Side-chain replacements in a minibinder against a Hoyosella acetyltransferase

The starting design was a 63-residue minibinder that lay with its first and third helices against a GCN5-like N-acetyltransferase from Hoyosella. All structures and binding effects described here were computed predictions, presumably reasonable but not measured.

Target sequence: MWAIRPVQDADSEQLIALIGACWSEFPGCILDVDLEEQWLRAPAAAYAAFGGAFWVADDEGMILGSSGFRPSLASLAEIKGVYVAASARRHGLATVLVKQAEQSALDAGYTGVQAWSDTRFTGAHNLYARLGYARTGRSRDLHDISHSTEIEFAKEL

Starting design: MDHISPATYRRLVQAILEALDAGTEEAREEARRFFLEQGVSPEEFEALWDMVAYYYEHDRSSF

A model of the two together, with the target as the first chain:
């Protein structure tokens, strides 16, 4: 049975494996940690330095999922890093993780959240809709090695 | 920045994000002035600016 806990820097290797496995399900999504995702080398330190919080679902030492928040524009908290291992999907874990990140943001004084989700991640889009997020109509191109376009979701807490 | 509350720290990060989004020297200088008002040295401002700018440009959003 998993428990939700704050990330530790020692979680680096398992988070890289988790995110890499998730991205491998989508054509063109490339994980290059040292080029584009260096926060994964020290994830607890990175989120603390940015003023956010990051959480993992730990099942007897195995990380099955993650989520977090960071300060963003317009006094919003950005929900980030929502990943769930394929073996742990369809058991409500993604919902629990997003709600943990939202509660963390609420505890930090935020009343609104946003999430940016790659256009390829239709499962995440459905999750945010079920959790009461609305598409704002905004999109952005990241100009990253994966050629990502993201769409914005937002919710009042 | 041991004298800065977590809430104030988040406001400092937010101020940098807003200045990066505006993309002007005037916005950067306004953020720097806010830091000084909070007792944060110019050196600490530059360090936090570089860190926030790096993550602002490189982190992919969640699924």
């Amino acid at each position: 049975m998993w428990a939700i806990r704050p990330v530790q820097d020692a979680d680096s290797e398992q988070l890289i494996a988790l995110i890499g496995a998730c991205w491998s399900e989508f054509p063109g999504c490339i994980l290059d940690v040292d080029l584009e995702e260096q926060w994964l080398r020290a994830p607890a330190a990175a989120y603390a330095a940015f003023g956010g919080a990051f959480w993992v679902a730990d099942d007897e030492g195995m990380i099955l999922g993650s989520s977090g928040f960071r300060p963003s524009l317009a006094s919003l908290a950005e929900i980030k890093g929502v990943y769930v291992a394929a073996s742990a999907r369809r058991h409500g874990l993604a919902t629990v993780l997003v709600k943990q990140a939202e509660q963390s943001a609420l505890d930090a004084g935020y009343t609104g959240v946003q999430a940016w989700s790659d256009t390829r991640f239709t499962g995440a889009h459905n999750l945010y809709a079920r959790l009461g997020y609305a598409r704002t109509g905004r999109s952005r191109d990241l100009h990253d090695i994966s050629h990502s376009t993201e769409i914005e979701f937002a919710k009042e807490l | 920045m041991d004298h800065i509350s977590p809430a104030t720290y988040r406001r400092l990060v937010q101020a940098i994000l807003e200045a990066l989004d505006a993309g002007t020297e005037e916005a950067r200088e306004e953020a720097r002035r806010f830091f000084l008002e909070q007792g944060v040295s110019p050196e600490e401002f530059e360090a936090l600016w570089d860190m926030v700018a790096y993550y602002y440009e490189h982190d992919r959003s969640s699924f």

On the binder's first helix, Tyr9 hydrogen-bonded to the backbone of target Ala49, while Arg10, Val13, Gln14, Leu17 and Asp21 covered a surface that included target Phe50, Pro71, Leu73 and Ser75. From the third helix, Met51, Val52 and Tyr55 also met target Phe50, Tyr54 hydrogen-bonded to target Gln38, and Asp59 formed a salt bridge with target Arg70. The C-terminal tail, residues 60 to 63, reached further across the target. Each mutant was made from, and compared with, the incumbent, the best design up to that point.

F63L was predicted to render the binder neither more nor less potent at binding the target. At the tip of the tail, Phe63 had rested against target Phe26, Tyr83 and Phe121. The leucine kept no persistent contact, and binder Ser62 left target Lys80. That aromatic cluster apparently contributed little, and the starting design remained the incumbent.

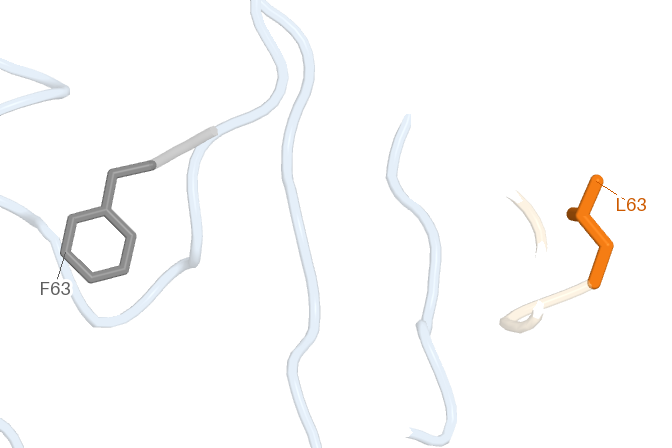
F63L, with the old binder laid onto the new pose and no target residue near enough to draw; in close-ups the old side chain is gray, the new one orange and target residues blue. Only one of the repeated predictions is pictured each time, with dashes for its possible hydrogen bonds; the text counts only contacts that most of the models share.

For the R10V, V52A and H58Y mutant, predicted affinity relative to the incumbent fell sharply. Binder Arg10 had lain against target Gly51, Pro71, Ala108 and Tyr110, Val52 had met target Phe50, and His58 had only grazed target Leu35 and Glu36. The mutant could not be placed reliably on the target. Shortening two interface side chains may have removed needed surface, but the three effects could not be separated.

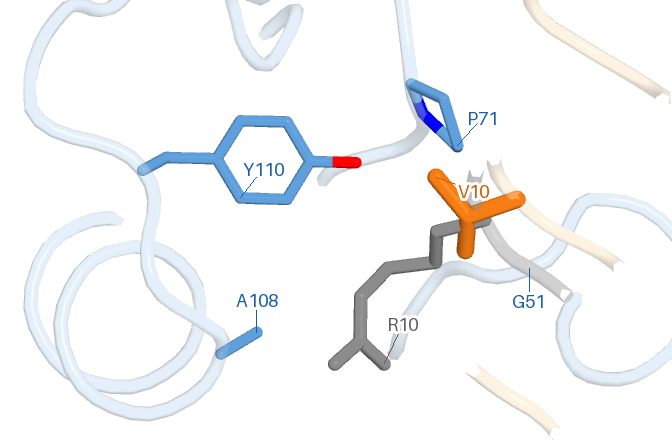
R10V with target Gly51, Pro71, Ala108 and Tyr110.

V52R was predicted to be binding-neutral and was not retained. The arginine only brushed target Phe50 and Pro71. Binder Val13 and Leu17 lost contact with that phenylalanine, and Arg60 lost its salt bridge to target Glu36. The contacts did not explain why these losses were tolerated.

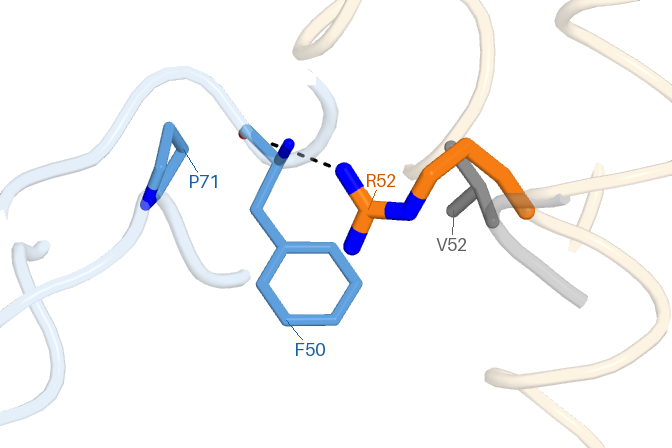
V52R with target Phe50 and Pro71.

V13D rendered the binder far less potent in the prediction. Val13, on the first helix, had sat against the nonpolar rings of target Phe50 and Pro71, and with aspartate no dependable binding arrangement emerged. A carboxylate there would probably have had to shed water without gaining a polar partner.

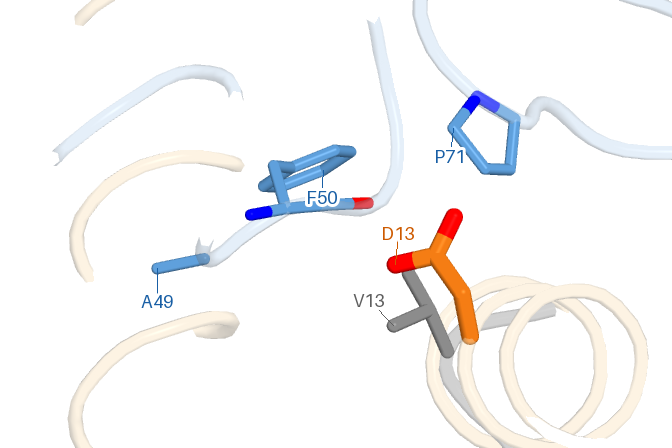
V13D, laid onto the earlier design's pose, with target Ala49, Phe50 and Pro71.

For the Q14Y mutant, modelled affinity fell. Gln14 had hydrogen-bonded to target Ser75, whereas the tyrosine lay against target Leu73 and Ser75 without such a bond. Binder Leu17 also lost target Phe50, and Ser62 lost target Val82. The added ring surface seemingly did not compensate for the missing polar interaction.

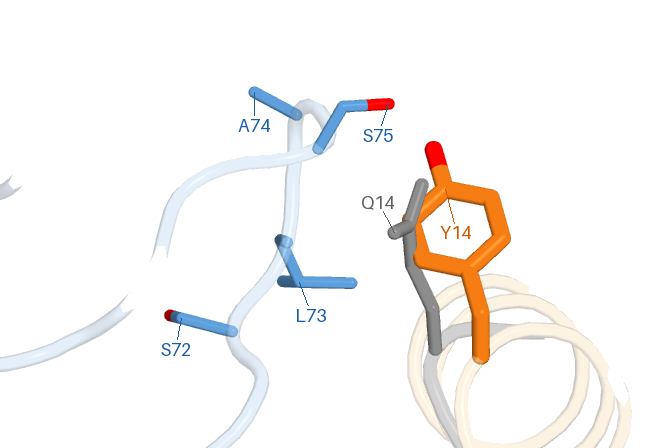
Q14Y with target Ser72, Leu73, Ala74 and Ser75.

On the third helix, M51F was predicted to help binding, and this mutant became the incumbent. Met51 had touched target Ala49 and Phe50, and the phenylalanine extended that contact to target Ala46. Binder Tyr54 and Tyr55 gained hydrogen bonds to the backbone of target Leu35 and Trp39, respectively, although Leu17 lost target Phe50 and Ser62 lost target Lys80. A broad, rigid ring plausibly covered the alanine-rich patch better than a flexible methionine and helped to seat the helix.

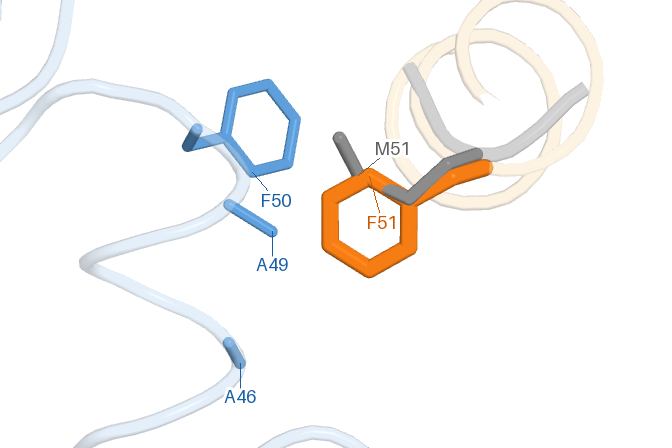
M51F with target Ala46, Ala49 and Phe50.

R10E, V13F and F51Y together were predicted to render the binder far less potent. No trustworthy complex was obtained. The replacements reversed the charge facing target Ala108 and Tyr110, enlarged the side chain against target Phe50 and Pro71, and added a hydroxyl to the ring beside target Ala46 and Ala49. Any of these could have disturbed the fit.

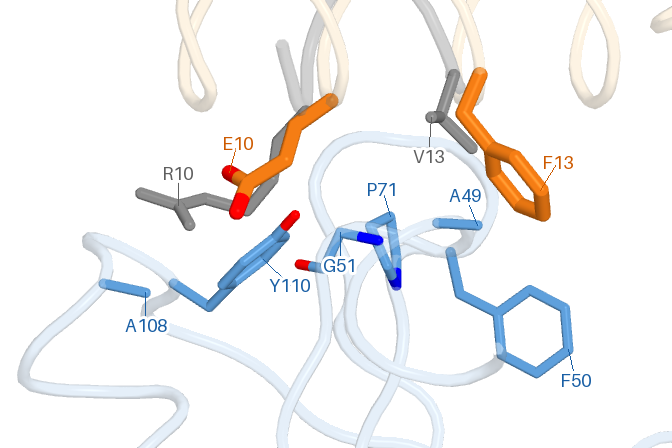
R10E and V13F with target Ala49, Phe50, Gly51, Pro71, Ala108 and Tyr110.

For the E18A, S62N and F63K mutant, computed affinity stayed level, and the incumbent stood. Binder Glu18 had contacted target Leu73 and hydrogen-bonded to the backbone of target Ala74, but the alanine only skimmed Leu73. In the tail, Asn62 traded one set of glancing contacts for another, and Lys63 found no lasting partner. The binder shifted on the target: Gln14 moved its hydrogen bond from target Ser75 to target Tyr110, and Tyr54 lost its bond to target Leu35. The bond from Glu18 appeared dispensable in this combination.

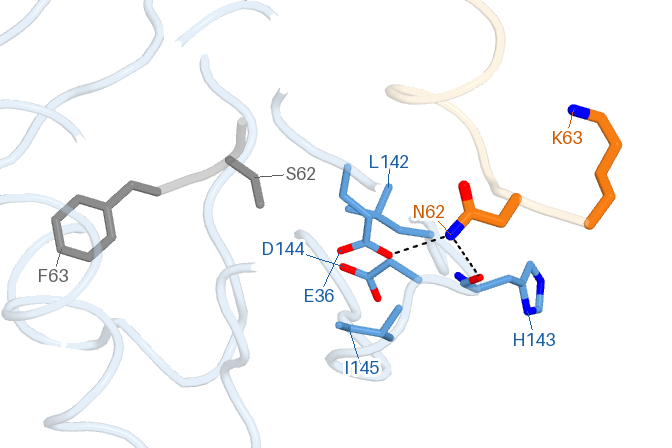
F63K and S62N, with the old binder laid onto the new pose, beside target Glu36, Leu142, His143, Asp144 and Ile145.

R10W was predicted to hinder binding severely. With tryptophan, the binder had no reliable placement, so this single replacement showed that position 10 was sensitive in itself. Arginine's long, flexible side chain may have followed the surface of target Gly51, Pro71, Ala108 and Tyr110 in a way that a rigid indole could not, although its charge may also have mattered.

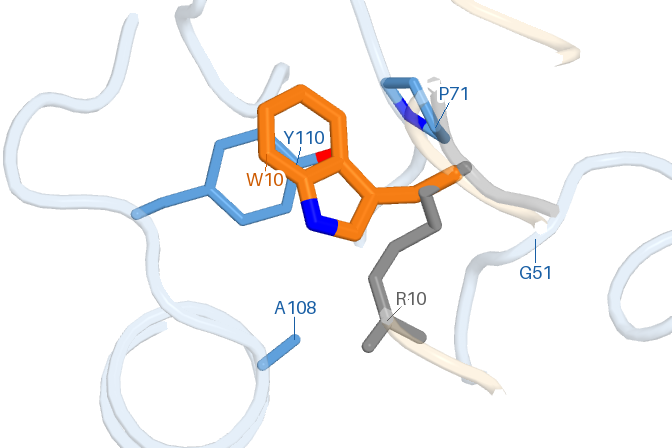
R10W with target Gly51, Pro71, Ala108 and Tyr110.

L12F, F51M and S61G together rendered the binder less potent in the model. Binder position 12 had no persistent target contact with either side chain. The return to methionine gave up target Ala46, while Tyr55 lost its backbone bond to target Trp39 and Tyr54 left target Gln38. In exchange, Gly61 and Ser62 made backbone hydrogen bonds with target Glu150 and Trp116, respectively, and Leu17 regained target Phe50. The decline was consistent with undoing M51F, though the other replacements could have contributed.

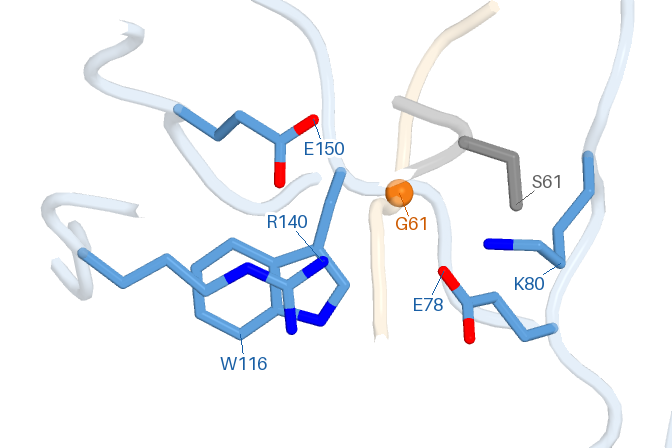
S61G, with the old binder laid onto the new pose, beside target Glu78, Lys80, Trp116, Arg140 and Glu150.

For the R60H mutant, expected affinity stayed level, and the replacement was not kept. Arg60, at the base of the tail, had formed a salt bridge with target Asp144. The histidine lay against target Trp23 instead, and binder Leu17 recovered target Phe50. The salt bridge was either worth little or offset by these contacts.

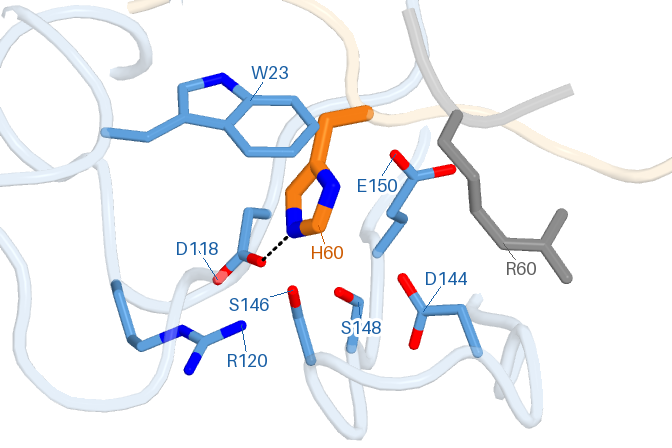
R60H, with the old binder laid onto the new pose, beside target Trp23, Asp118, Arg120, Asp144 and Glu150.

F63I was binding-neutral in the prediction. The incumbent's Phe63 had touched target Val82, Tyr83 and Phe121, whereas the isoleucine settled against no target residue. As with leucine, detaching the last residue carried no evident cost.

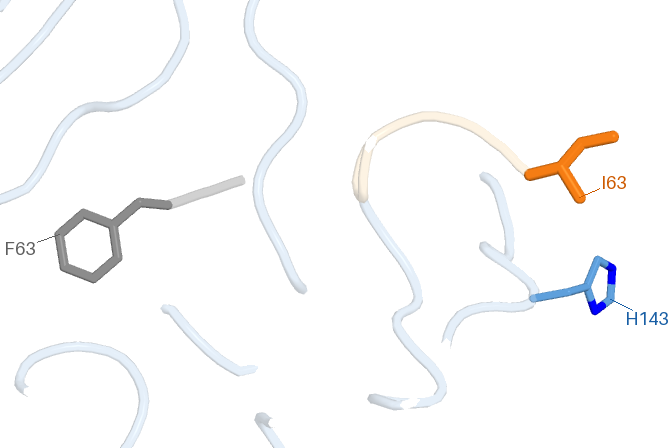
F63I, with the old binder laid onto the new pose, beside target His143.

F63M was predicted to leave the binder's potency about the same. The methionine kept target Tyr83 and Phe121 and met target Cys22 in place of Val82. Occupying this hydrophobic site thus seemed no better than leaving it empty, and Phe63 was retained.

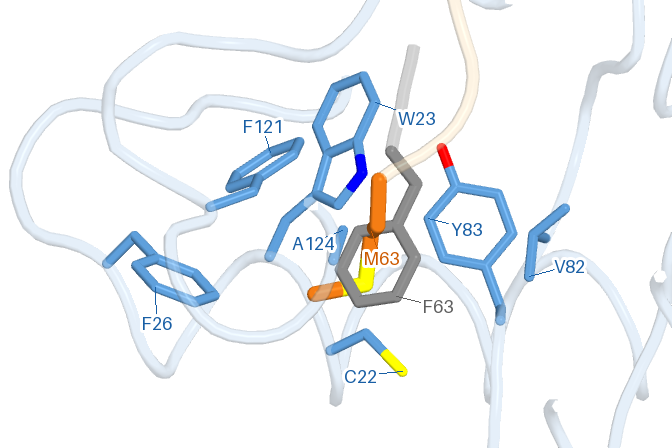
F63M with target Cys22, Trp23, Phe26, Val82, Tyr83 and Phe121.

For the R10L, E18Y and R60Y mutant, predicted affinity fell steeply. No credible complex was found. The replacements removed the side chains that had met target Pro71 and Tyr110, hydrogen-bonded to target Ala74, and paired with target Asp144. Because binder positions 18 and 60 had tolerated other changes, the loss of Arg10 was the likeliest cause, but it was not isolated.

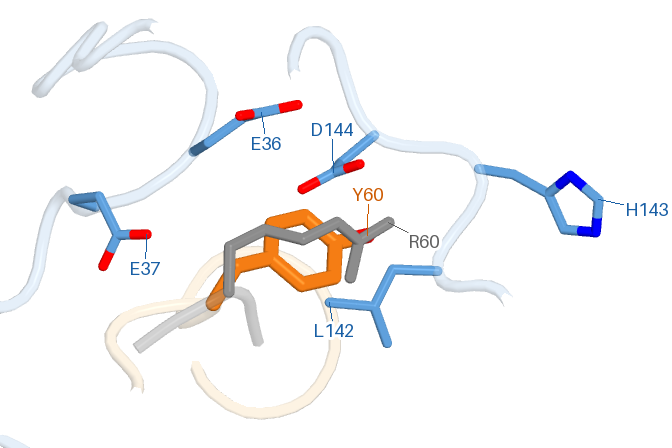
R60Y with target Glu36, Glu37, Leu142, His143 and Asp144.

Q14H was predicted to help binding and was carried forward into a new incumbent. Where Gln14 had hydrogen-bonded to target Ser75, the histidine nestled among target Pro71, Ser72, Ser75 and Tyr110, forming hydrogen bonds to the Ser72 backbone and to Tyr110. Binder Leu17 also gained contact with target Phe50 and Pro71. The compact imidazole apparently supplied both ring surface and well-placed polar atoms, whereas tyrosine had supplied only surface.

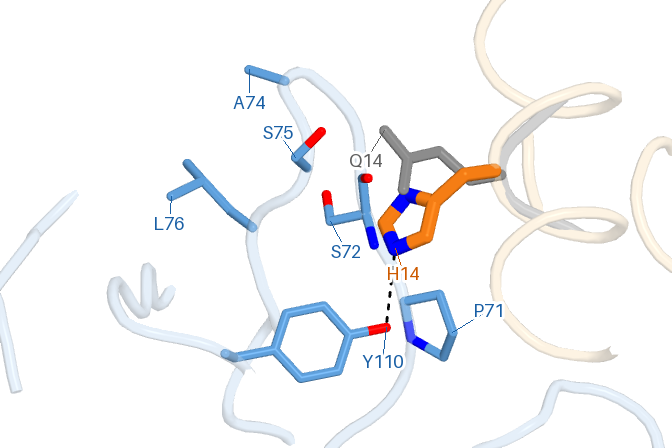
Q14H with target Pro71, Ser72, Ala74, Ser75, Leu76 and Tyr110.

S61G alone rendered the binder neither more nor less potent in the model and was set aside. In the tail, Ser61 had made only marginal contact with target Leu142 and His143. The glycine formed a backbone hydrogen bond to target Glu150, while binder Leu17 lost target Phe50. This result made S61G a less likely cause of the decline seen when it accompanied L12F and F51M.

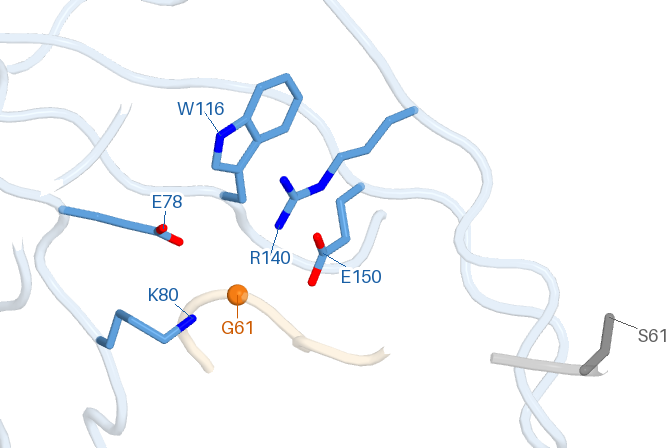
S61G, with the old binder laid onto the new pose, near target Glu78, Lys80, Trp116, Arg140 and Glu150.

For the V52L, H58R and R60N mutant, predicted affinity rose, and all three replacements were kept. Binder His58, late in the third helix, had lacked a stable partner. The arginine formed a salt bridge with target Glu36 and hydrogen-bonded to the backbone of target Leu35 and Glu36. Leu52 met target Phe50 as the valine had, Asn60 gave up the contact with target Asp144, and Leu17 lost target Phe50. Arginine's reach and positive charge suited the acidic site and offered the most obvious explanation, but no mutant tested H58R alone.

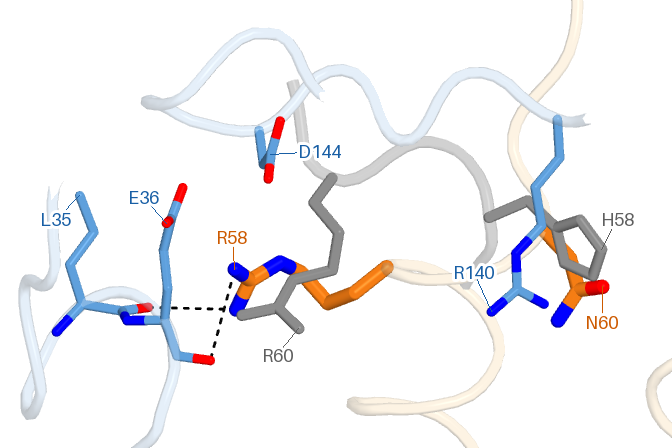
R60N and H58R, with the old binder laid onto the new pose, beside target Leu35, Glu36, Arg140 and Asp144.

This mutant was the best design overall. It carried Q14H, M51F, V52L, H58R and R60N, had a confidently modelled interface, and was predicted to bind far better than the starting design.

Final design: MDHISPATYRRLVHAILEALDAGTEEAREEARRFFLEQGVSPEEFEALWDFLAYYYERDNSSF

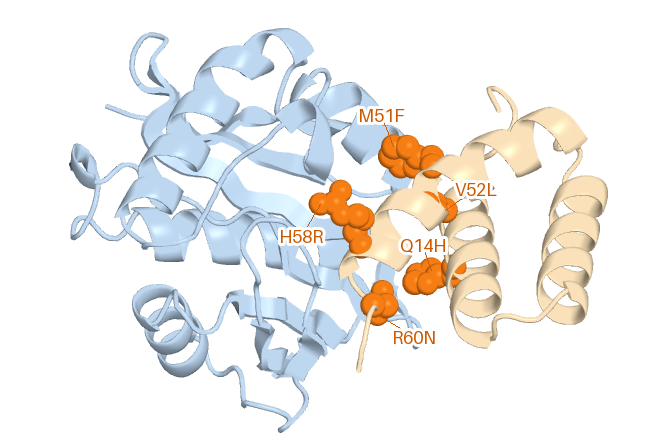
The whole final complex, with the target in pale blue, the binder in pale orange and side chains that differ from the start as orange spheres.

The predictions favored a binder that enclosed target Phe50 and Pro71 with two helices and made hydrogen bonds around that nonpolar center. On the first helix, they favored arginine at position 10, a small hydrophobic residue such as valine at 13, and histidine at 14 to engage target Ser72 and Tyr110. On the third, they favored phenylalanine at 51 over target Ala46, Ala49 and Phe50. Arginine at 58, facing target Glu36, and leucine at 52 were supported only as part of a combination. Binder Tyr9, Leu17, Asp21, Tyr54, Tyr55 and Asp59 also contributed contacts but were never varied. Tail positions 60 to 63 tolerated several replacements and appeared to carry little of the interface. The changes to avoid were an acidic side chain at 13, tyrosine at 14, and replacement of Arg10, since every mutant lacking that arginine was predicted to bind far worse.